Biochemist: A tryptophan sits in one of the helices at this site, right beside an aspartate. The protein is a toxin from Bacteroidota, and the starting design is an 89-residue minibinder.

Target: MAKIRLSRKAIADLDGIWDYTVETWSEDQAVVYYRQIHTSILGLNRLPAFLEKKYEIIKPGLMGHKVGHHIIFYRKHRDGSIWVVRILHERMDYQRHLKATYGP

Starting binder: ESEADRELRAIVKQMMSLLKAYLASEEEEEDDEEAAGGEEAELYSQVALSPLAVMSELATGKVSPKTRAWALRQYRRARKLQKKKMAAR

Computed backbone of the complex, before any changes:
């Protein structure tokens, strides 16, 4: 069974999304959005290759998957496990944020 | 009262059990994907995913308002405790 792991930074990203959505929209809307994110994370190991967007310029093997207004950035390990690196807003300068995570 | 209420209570209890085990652990959580594997990394991932499972169940809209409010309180408590341990004091 493929395992899905979240980095400390990805977990912090989720906390920020919750705080923003509950403050900006409503608790009910935040719960629904979190379900979308949860479903997308659990589906990463079954995502068809042509639907995976590659971010090779930032780091070899880095992938992205859009959910709502965010992009789940992740890597696949050789054993098939998924490492979720960040979950960043699509309008963010994610190249800069991801370079800070990985360096050049 | 309902089957959905019972299901959510079970999921919340599992989240709290995983959190208790995590809070008792002495191992450092890895942030670097190169340090993959091990029982500690698996526990951390399960703890990190369990609040999302609670929220997914809440989104179905089938639980009573009382059970929903209780589950959200448990979610908030769990995340606060997890963040505190992650901050390393």
């Amino acid at each position: 069974m493929a395992k899905i792991r979240l980095s400390r930074k990805a977990i912090a990203d989720l906390d920020g999304i919750w705080d923003y959505t509950v403050e900006t929209w409503s608790e009910d809307q935040a719960v629904v959005y979190y379900r979308q994110i949860h479903t997308s994370i659990l589906g990463l190991n079954r995502l068809p290759a042509f639907l995976e967007k590659k971010y090779e310029i930032i780091k070899p093997g880095l992938m992205g998957h859009k959910v709502g207004h965010h992009i789940i950035f992740y890597r696949k390990h050789r054993d098939g496990s998924i490492w979720v690196v960040r979950i960043l807003h699509e309008r963010m300068d994610y190249q800069r944020h991801l370079k800070a995570t990985y360096g050049p | 009262e309902s089957e959905a209420d019972r299901e959510l209570r079970a999921i919340v209890k599992q989240m709290m059990s995983l959190l208790k085990a995590y809070l008792a652990s002495e191992e450092e959580e890895e942030d670097d994907e190169e340090a993959a594997g091990g029982e500690e990394a698996e526990l951390y991932s399960q703890v990190a995913l369990s609040p999302l499972a609670v929220m997914s169940e809440l989104a179905t809209g089938k639980v009573s308002p009382k059970t929903r409010a209780w589950a959200l309180r448990q979610y908030r408590r769990a995340r606060k405790l997890q963040k505190k341990k992650m901050a390393a004091r």

Structural biologist: That tryptophan is the target's Trp18, which faces the binder's second and third helices. Every structure and every effect on binding here is computed, not measured.

Biochemist: Each candidate alters the best binder so far, the parent sequence, and is compared with it. What about arginine 68 to leucine?

Structural biologist: Arg68, in the third helix, forms salt bridges with target Glu27 and Asp28. Computed binding goes down sharply, and no reliable pose emerges. Leucine cannot pair with those acids, which probably removes an anchor.

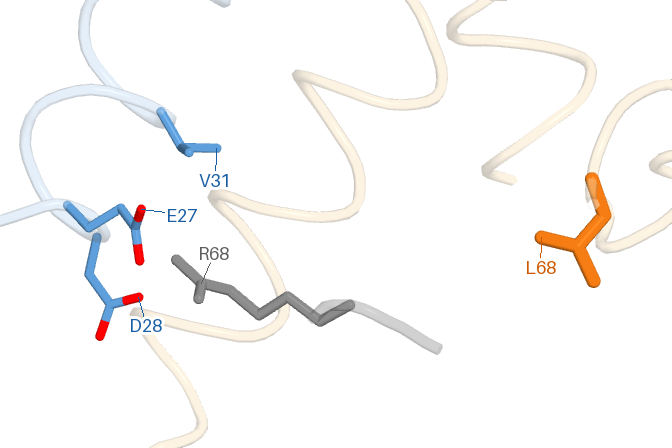
Arginine 68 to leucine, overlaid on the parent pose, with the old side chain gray, the new one orange and target Glu27, Asp28 and Val31 blue. In every panel, a dashed line is a polar contact in that particular model; only those that persist from model to model count as bonds in the text.

Biochemist: And leucine 72 to tyrosine, a turn further along?

Structural biologist: Leu72 rests against target Glu27. The calculation strongly disfavors the substitution. The complex is too uncertain to read contacts from, but the ring may be too bulky here.

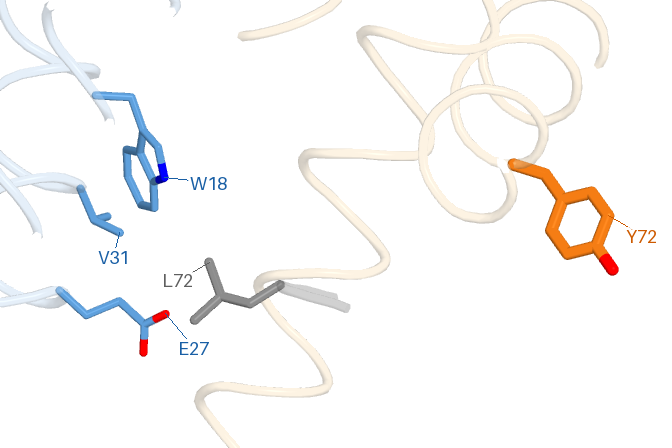
Leucine 72 to tyrosine, overlaid on the parent pose, near target Trp18, Glu27 and Val31.

Biochemist: Take glutamate 30 to arginine, methionine 55 to leucine and tyrosine 75 to threonine together.

Structural biologist: Glu30, in a loop, has no lasting contact. Met55, in the second helix, lies against target Trp18, Val31 and Tyr34, and Tyr75, in the third, shares both aromatic partners. The combination is expected to hurt. Leu55 keeps only Trp18, while Arg30 and Thr75 engage nothing. Thinner hydrophobic packing is plausible, though no single substitution can be blamed.

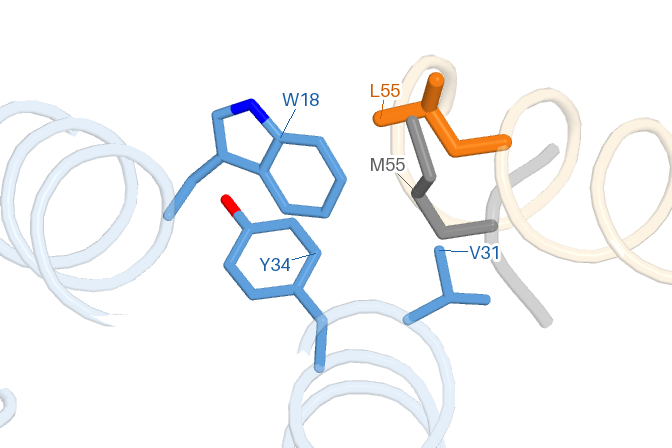
Methionine 55 to leucine, with target Trp18, Val31 and Tyr34.

Biochemist: What does serine 45 to asparagine do?

Structural biologist: Ser45, in the second helix, touches Arg5 on a target strand. Computed binding goes down. Asn45 hydrogen-bonds to the backbone of target Leu6, but the binder shifts, bringing in its first helix while its loop residues Asp31 and Glu33 lose contacts with target Arg8 and Arg75. The larger side chain may not fit the original arrangement.

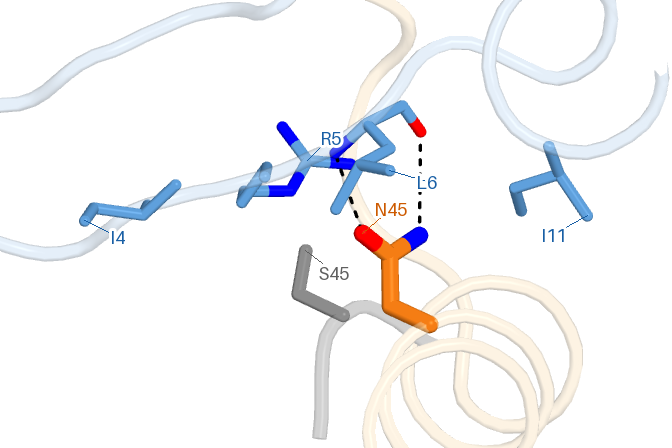
Serine 45 to asparagine, with target Ile4, Arg5, Leu6 and Ile11.

Biochemist: How about tyrosine 44 to arginine, proline 51 to lysine and tyrosine 75 to phenylalanine?

Structural biologist: Tyr44, in the second helix, leans on target Ile11, Pro51 has no regular partner, and Tyr75 meets target Trp18 and Tyr34. The calculation favors the trio, which becomes the parent sequence. In a shifted pose, Arg44 lies against target Arg8 despite their like charges, Lys51 pairs with target Asp15, and Phe75 makes no consistent contact. Replacing proline might steady the helix, but the credit cannot be divided.

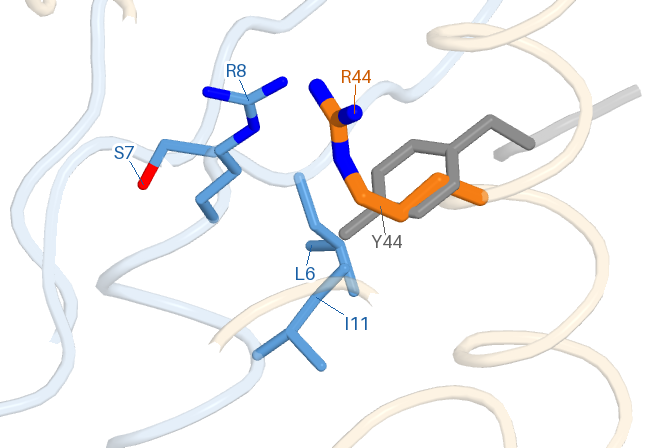
Tyrosine 44 to arginine, with target Leu6, Ser7, Arg8 and Ile11.

Biochemist: And lysine 20 to arginine, in the first helix?

Structural biologist: Lys20 has no stable hold on the target. Computed binding stays about level, so the parent sequence stands. Arg20 gains salt bridges with target Asp15 and Asp19, but exposed ion pairs may barely repay the cost of shedding water.

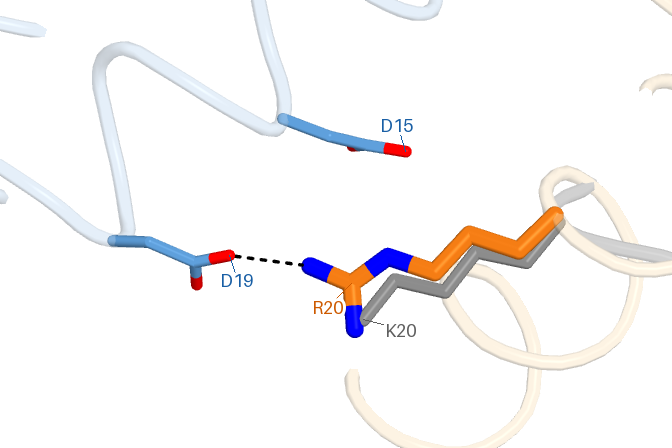
Lysine 20 to arginine, with target Asp15 and Asp19.

Biochemist: What happens with leucine 52 to lysine?

Structural biologist: Leu52, in the second helix, nestles against target Tyr34 and His38. This is expected to hurt badly. No dependable pose is found, probably because a charge is costly to bury in that largely hydrophobic patch.

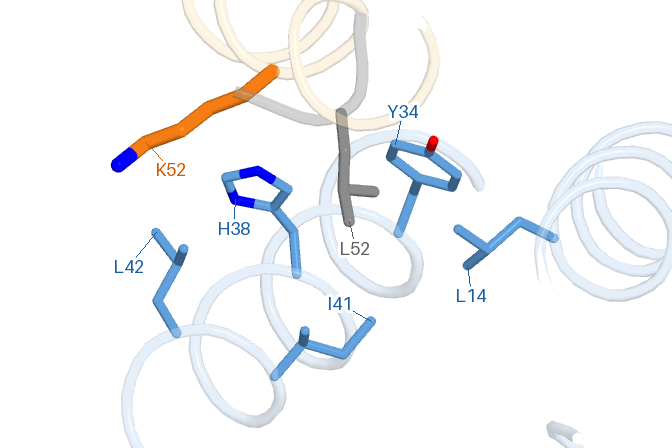
Leucine 52 to lysine, with target Leu14, Tyr34, His38, Ile41 and Leu42.

Biochemist: And next door, lysine 51 to leucine?

Structural biologist: Lys51 makes that salt bridge with target Asp15. Computed binding goes up, and leucine is carried forward. Leu51 has no persistent target contact, while the binder's Lys20 takes up target Asp15 and Asp19. Leucine may support the binder's own fold, and the lost bridge appears replaceable.

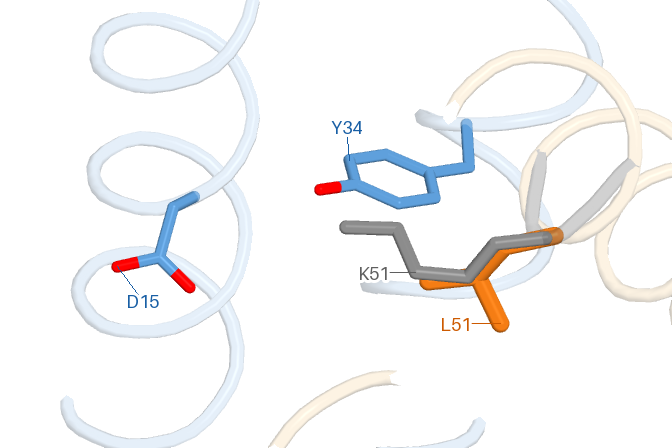
Lysine 51 to leucine, with target Asp15 and Tyr34.

Biochemist: What about glutamine 74 to glutamate?

Structural biologist: Gln74, in the third helix, has no regular target partner. The substitution is strongly favored by the calculation and joins the parent sequence. Glu74 has no partner either, but the pose moves: binder Arg44 hydrogen-bonds to the backbone of target Leu6 and packs against Arg8 and Ile11, while binder Lys20 leaves target Asp15. The effect seems indirect, and the contacts do not reveal its cause.

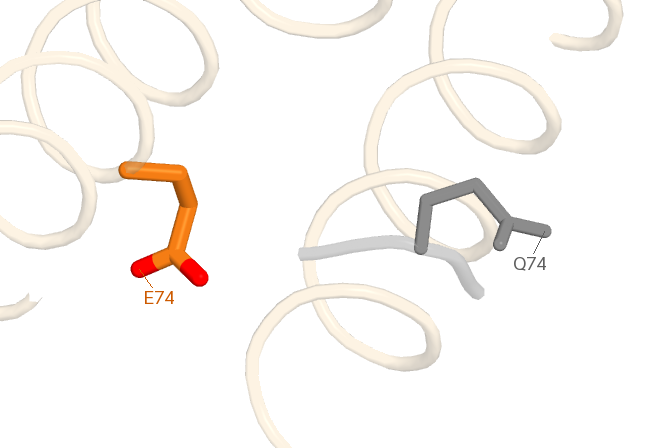
Glutamine 74 to glutamate, with the old binder overlaid on the new pose and no target residue near enough to draw.

Biochemist: Then how does arginine 44 to leucine fare?

Structural biologist: Arg44 has the contacts just described, close to the positive charge of target Arg8. The substitution is expected to hurt. Leu44 only grazes target Ile11, and as the pose shifts, binder Asp31 loses target Ser7 and Arg8. Arginine's reach and hydrogen bonding apparently outweigh the repulsion.

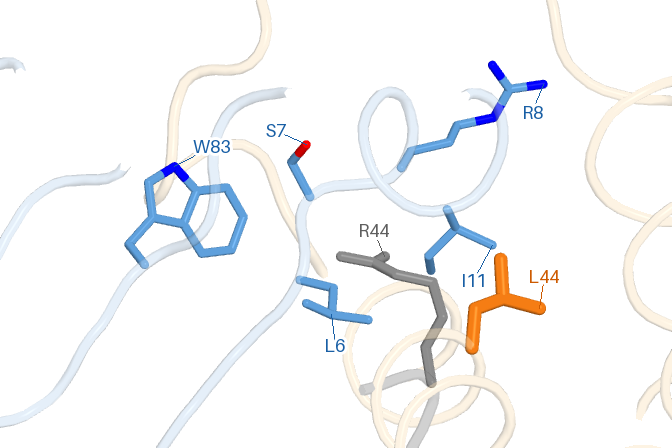
Arginine 44 to leucine, with target Leu6, Ser7, Arg8, Ile11 and Trp83.

Biochemist: And arginine 68 to aspartate?

Structural biologist: In this parent sequence, Arg68 pairs with target Asp28. Computed binding goes down steeply. Asp68 finds no partner, and binder Leu72 and Phe75 come away from target Glu27 and Trp18. Together with the leucine result, this suggests the acidic patch wants a positive charge opposite it.

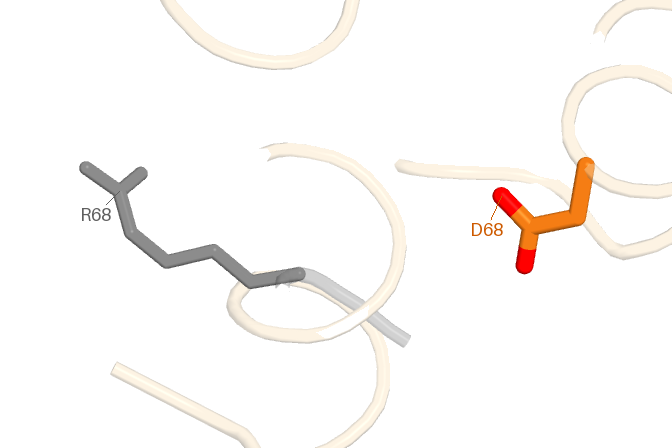
Arginine 68 to aspartate, with the old binder overlaid on the new pose and no target residue near enough to draw.

Biochemist: What does leucine 72 to tyrosine do in this background?

Structural biologist: Leu72 still sits against target Glu27. The calculation again disfavors tyrosine heavily. Tyr72 makes no lasting contact, and binder Arg68 and Phe75 lose target Asp28 and Trp18, as though the ring pushes the third helix away.

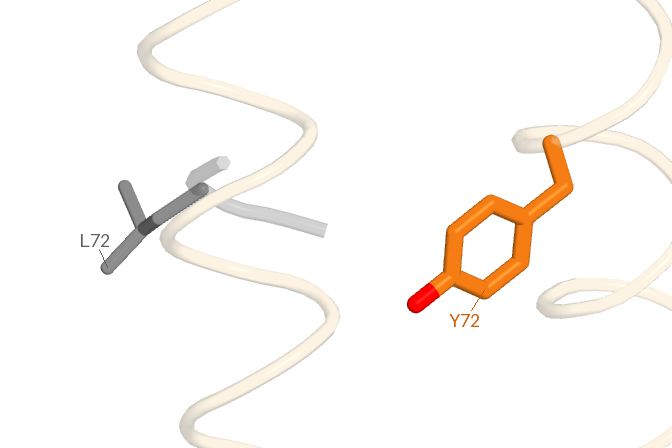
Leucine 72 to tyrosine, with the old binder overlaid on the new pose and no target residue near enough to draw.

Biochemist: Consider glutamate 28 to tyrosine, leucine 49 to isoleucine and methionine 86 to glutamate.

Structural biologist: Glu28 is an unengaged loop residue, and Leu49, in the second helix, covers target Ile4 and Leu6. Met86, in the third, contacts target Arg8 and Ile11, with a backbone hydrogen bond to the arginine. The calculation is about indifferent, so none is kept. Tyr28 brushes target Arg8, Ile49 preserves leucine's packing, and Glu86 forms a salt bridge with Arg8, perhaps offsetting what methionine supplied.

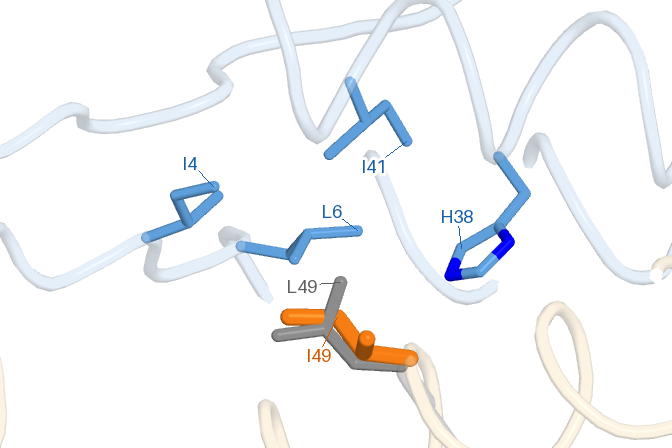
Leucine 49 to isoleucine, with target Ile4, Leu6, His38 and Ile41.

Biochemist: What about alanine 48 to isoleucine, leucine 52 to arginine and methionine 55 to alanine?

Structural biologist: Along the second helix, Ala48 touches target Ile11, Leu52 meets Leu14, Tyr34 and His38, and Met55 spans Trp18, Val31 and Tyr34. The set is expected to hurt a great deal. Ile48 keeps its partner, but Arg52 loses target Leu14 and Ala55 loses target Trp18. A charge at 52 echoes the lysine candidate, although any of the three could contribute.

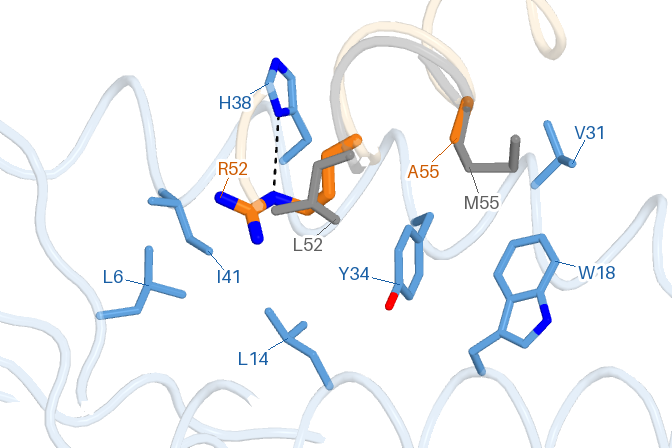
Leucine 52 to arginine and methionine 55 to alanine, with target residues including Leu14, Trp18, Val31, Tyr34 and His38.

Biochemist: And serine 45 to alanine, leucine 72 to isoleucine and arginine 76 to glutamine?

Structural biologist: Ser45 touches target Arg5 and now hydrogen-bonds to the Leu6 backbone. Leu72 packs against target Glu27, with which Arg76, also in the third helix, forms a salt bridge. Computed binding hardly moves, and the parent sequence stays. Ala45 skims the target strand, Ile72 keeps Glu27, and Gln76 just reaches target Trp18. A small residue at 45 and an aliphatic one at 72 seem tolerated, though a new bridge from binder Glu42 to target Lys3 could mask losses.

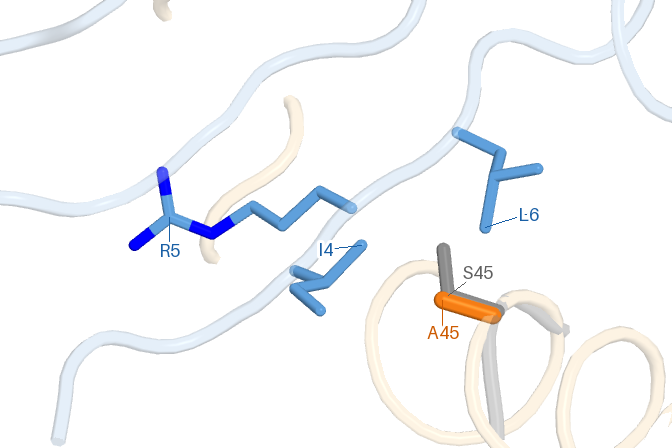
Serine 45 to alanine, with target Ile4, Arg5 and Leu6.

Biochemist: How do glutamate 28 to aspartate, methionine 55 to threonine and lysine 83 to glutamate fare?

Structural biologist: Glu28 has no partner, Met55 lies across target Trp18, Val31 and Tyr34, and Lys83, in the third helix, pairs with target Asp15. Together they are strongly disfavored by the calculation. Thr55 retains only Tyr34, and the binder's new Asp28 and Glu83 hold nothing. Lost packing and an acid near target Asp15 are both plausible causes.

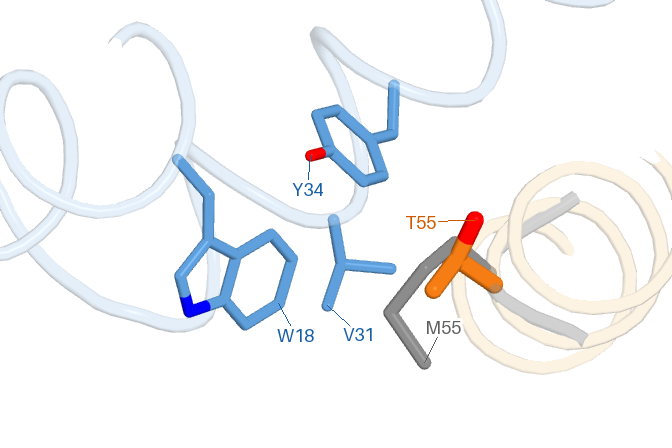
Methionine 55 to threonine, with target Trp18, Val31 and Tyr34.

Biochemist: And glutamate 33 to serine?

Structural biologist: From the loop, Glu33 forms a salt bridge with target Arg75, hydrogen-bonds to His77 and rests on Trp83. It is expected neither to help nor to hurt, and is not kept. Ser33 only brushes Trp83, while binder Asp32 replaces Asp31 against target Ser7 and Arg8. The loop seems flexible enough to adjust.

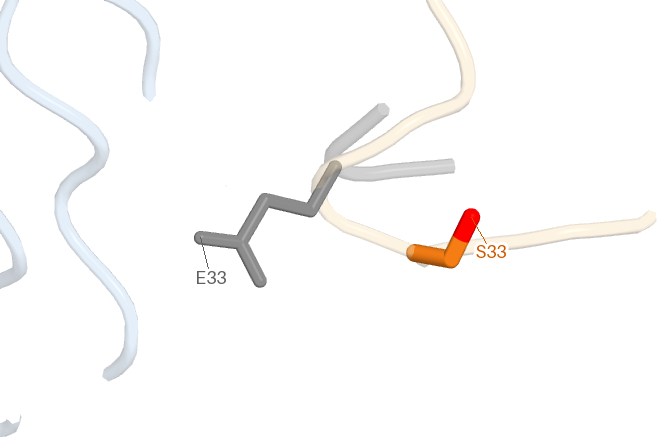
Glutamate 33 to serine, with the old binder overlaid on the new pose and no target residue near enough to draw.

Biochemist: Which design comes out best overall?

Structural biologist: The one carrying Arg44, Leu51, Glu74 and Phe75. Its predicted binding is far better than the starting design's, and its interface is modelled with confidence.

Final binder: ESEADRELRAIVKQMMSLLKAYLASEEEEEDDEEAAGGEEAELRSQVALSLLAVMSELATGKVSPKTRAWALREFRRARKLQKKKMAAR

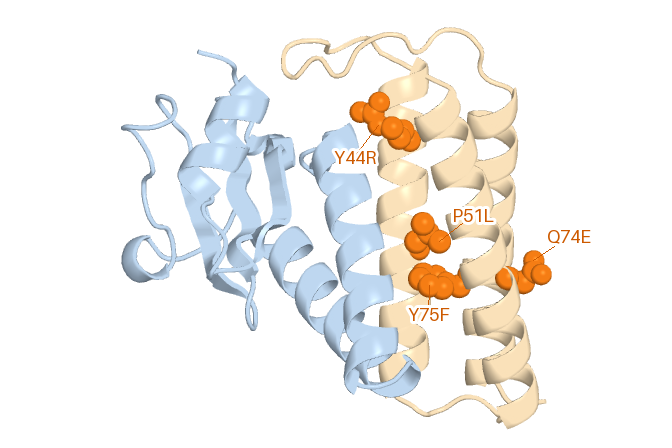
The whole final complex, with the target pale blue, the binder pale orange and side chains that differ from the start as orange spheres.

Biochemist: So what does this target want from a binder?

Structural biologist: The predictions favor a hydrophobic center: binder Leu52 against target Leu14, Tyr34 and His38, with Met55 and Phe75 against Trp18 and Tyr34. The case for methionine and an aromatic ring rests on combined substitutions.

Beside that center, they favor positive charge facing the target's acids, most clearly binder Arg68 at Asp28, with Arg79 and Lys83 near Asp15. Toward the target's strand, they favor binder Arg44 reaching the Leu6 backbone, a small residue at 45 and a branched hydrophobic one at 49. Binder Leu51 and Glu74 are favored without steady target contacts, whereas the bridges from binder positions 20, 33 and 76 look optional.

The calculations argue against a charge at binder position 52, leucine or aspartate at 68, tyrosine at 72, asparagine at 45, leucine at 44 and, less certainly, a shorter side chain at 55.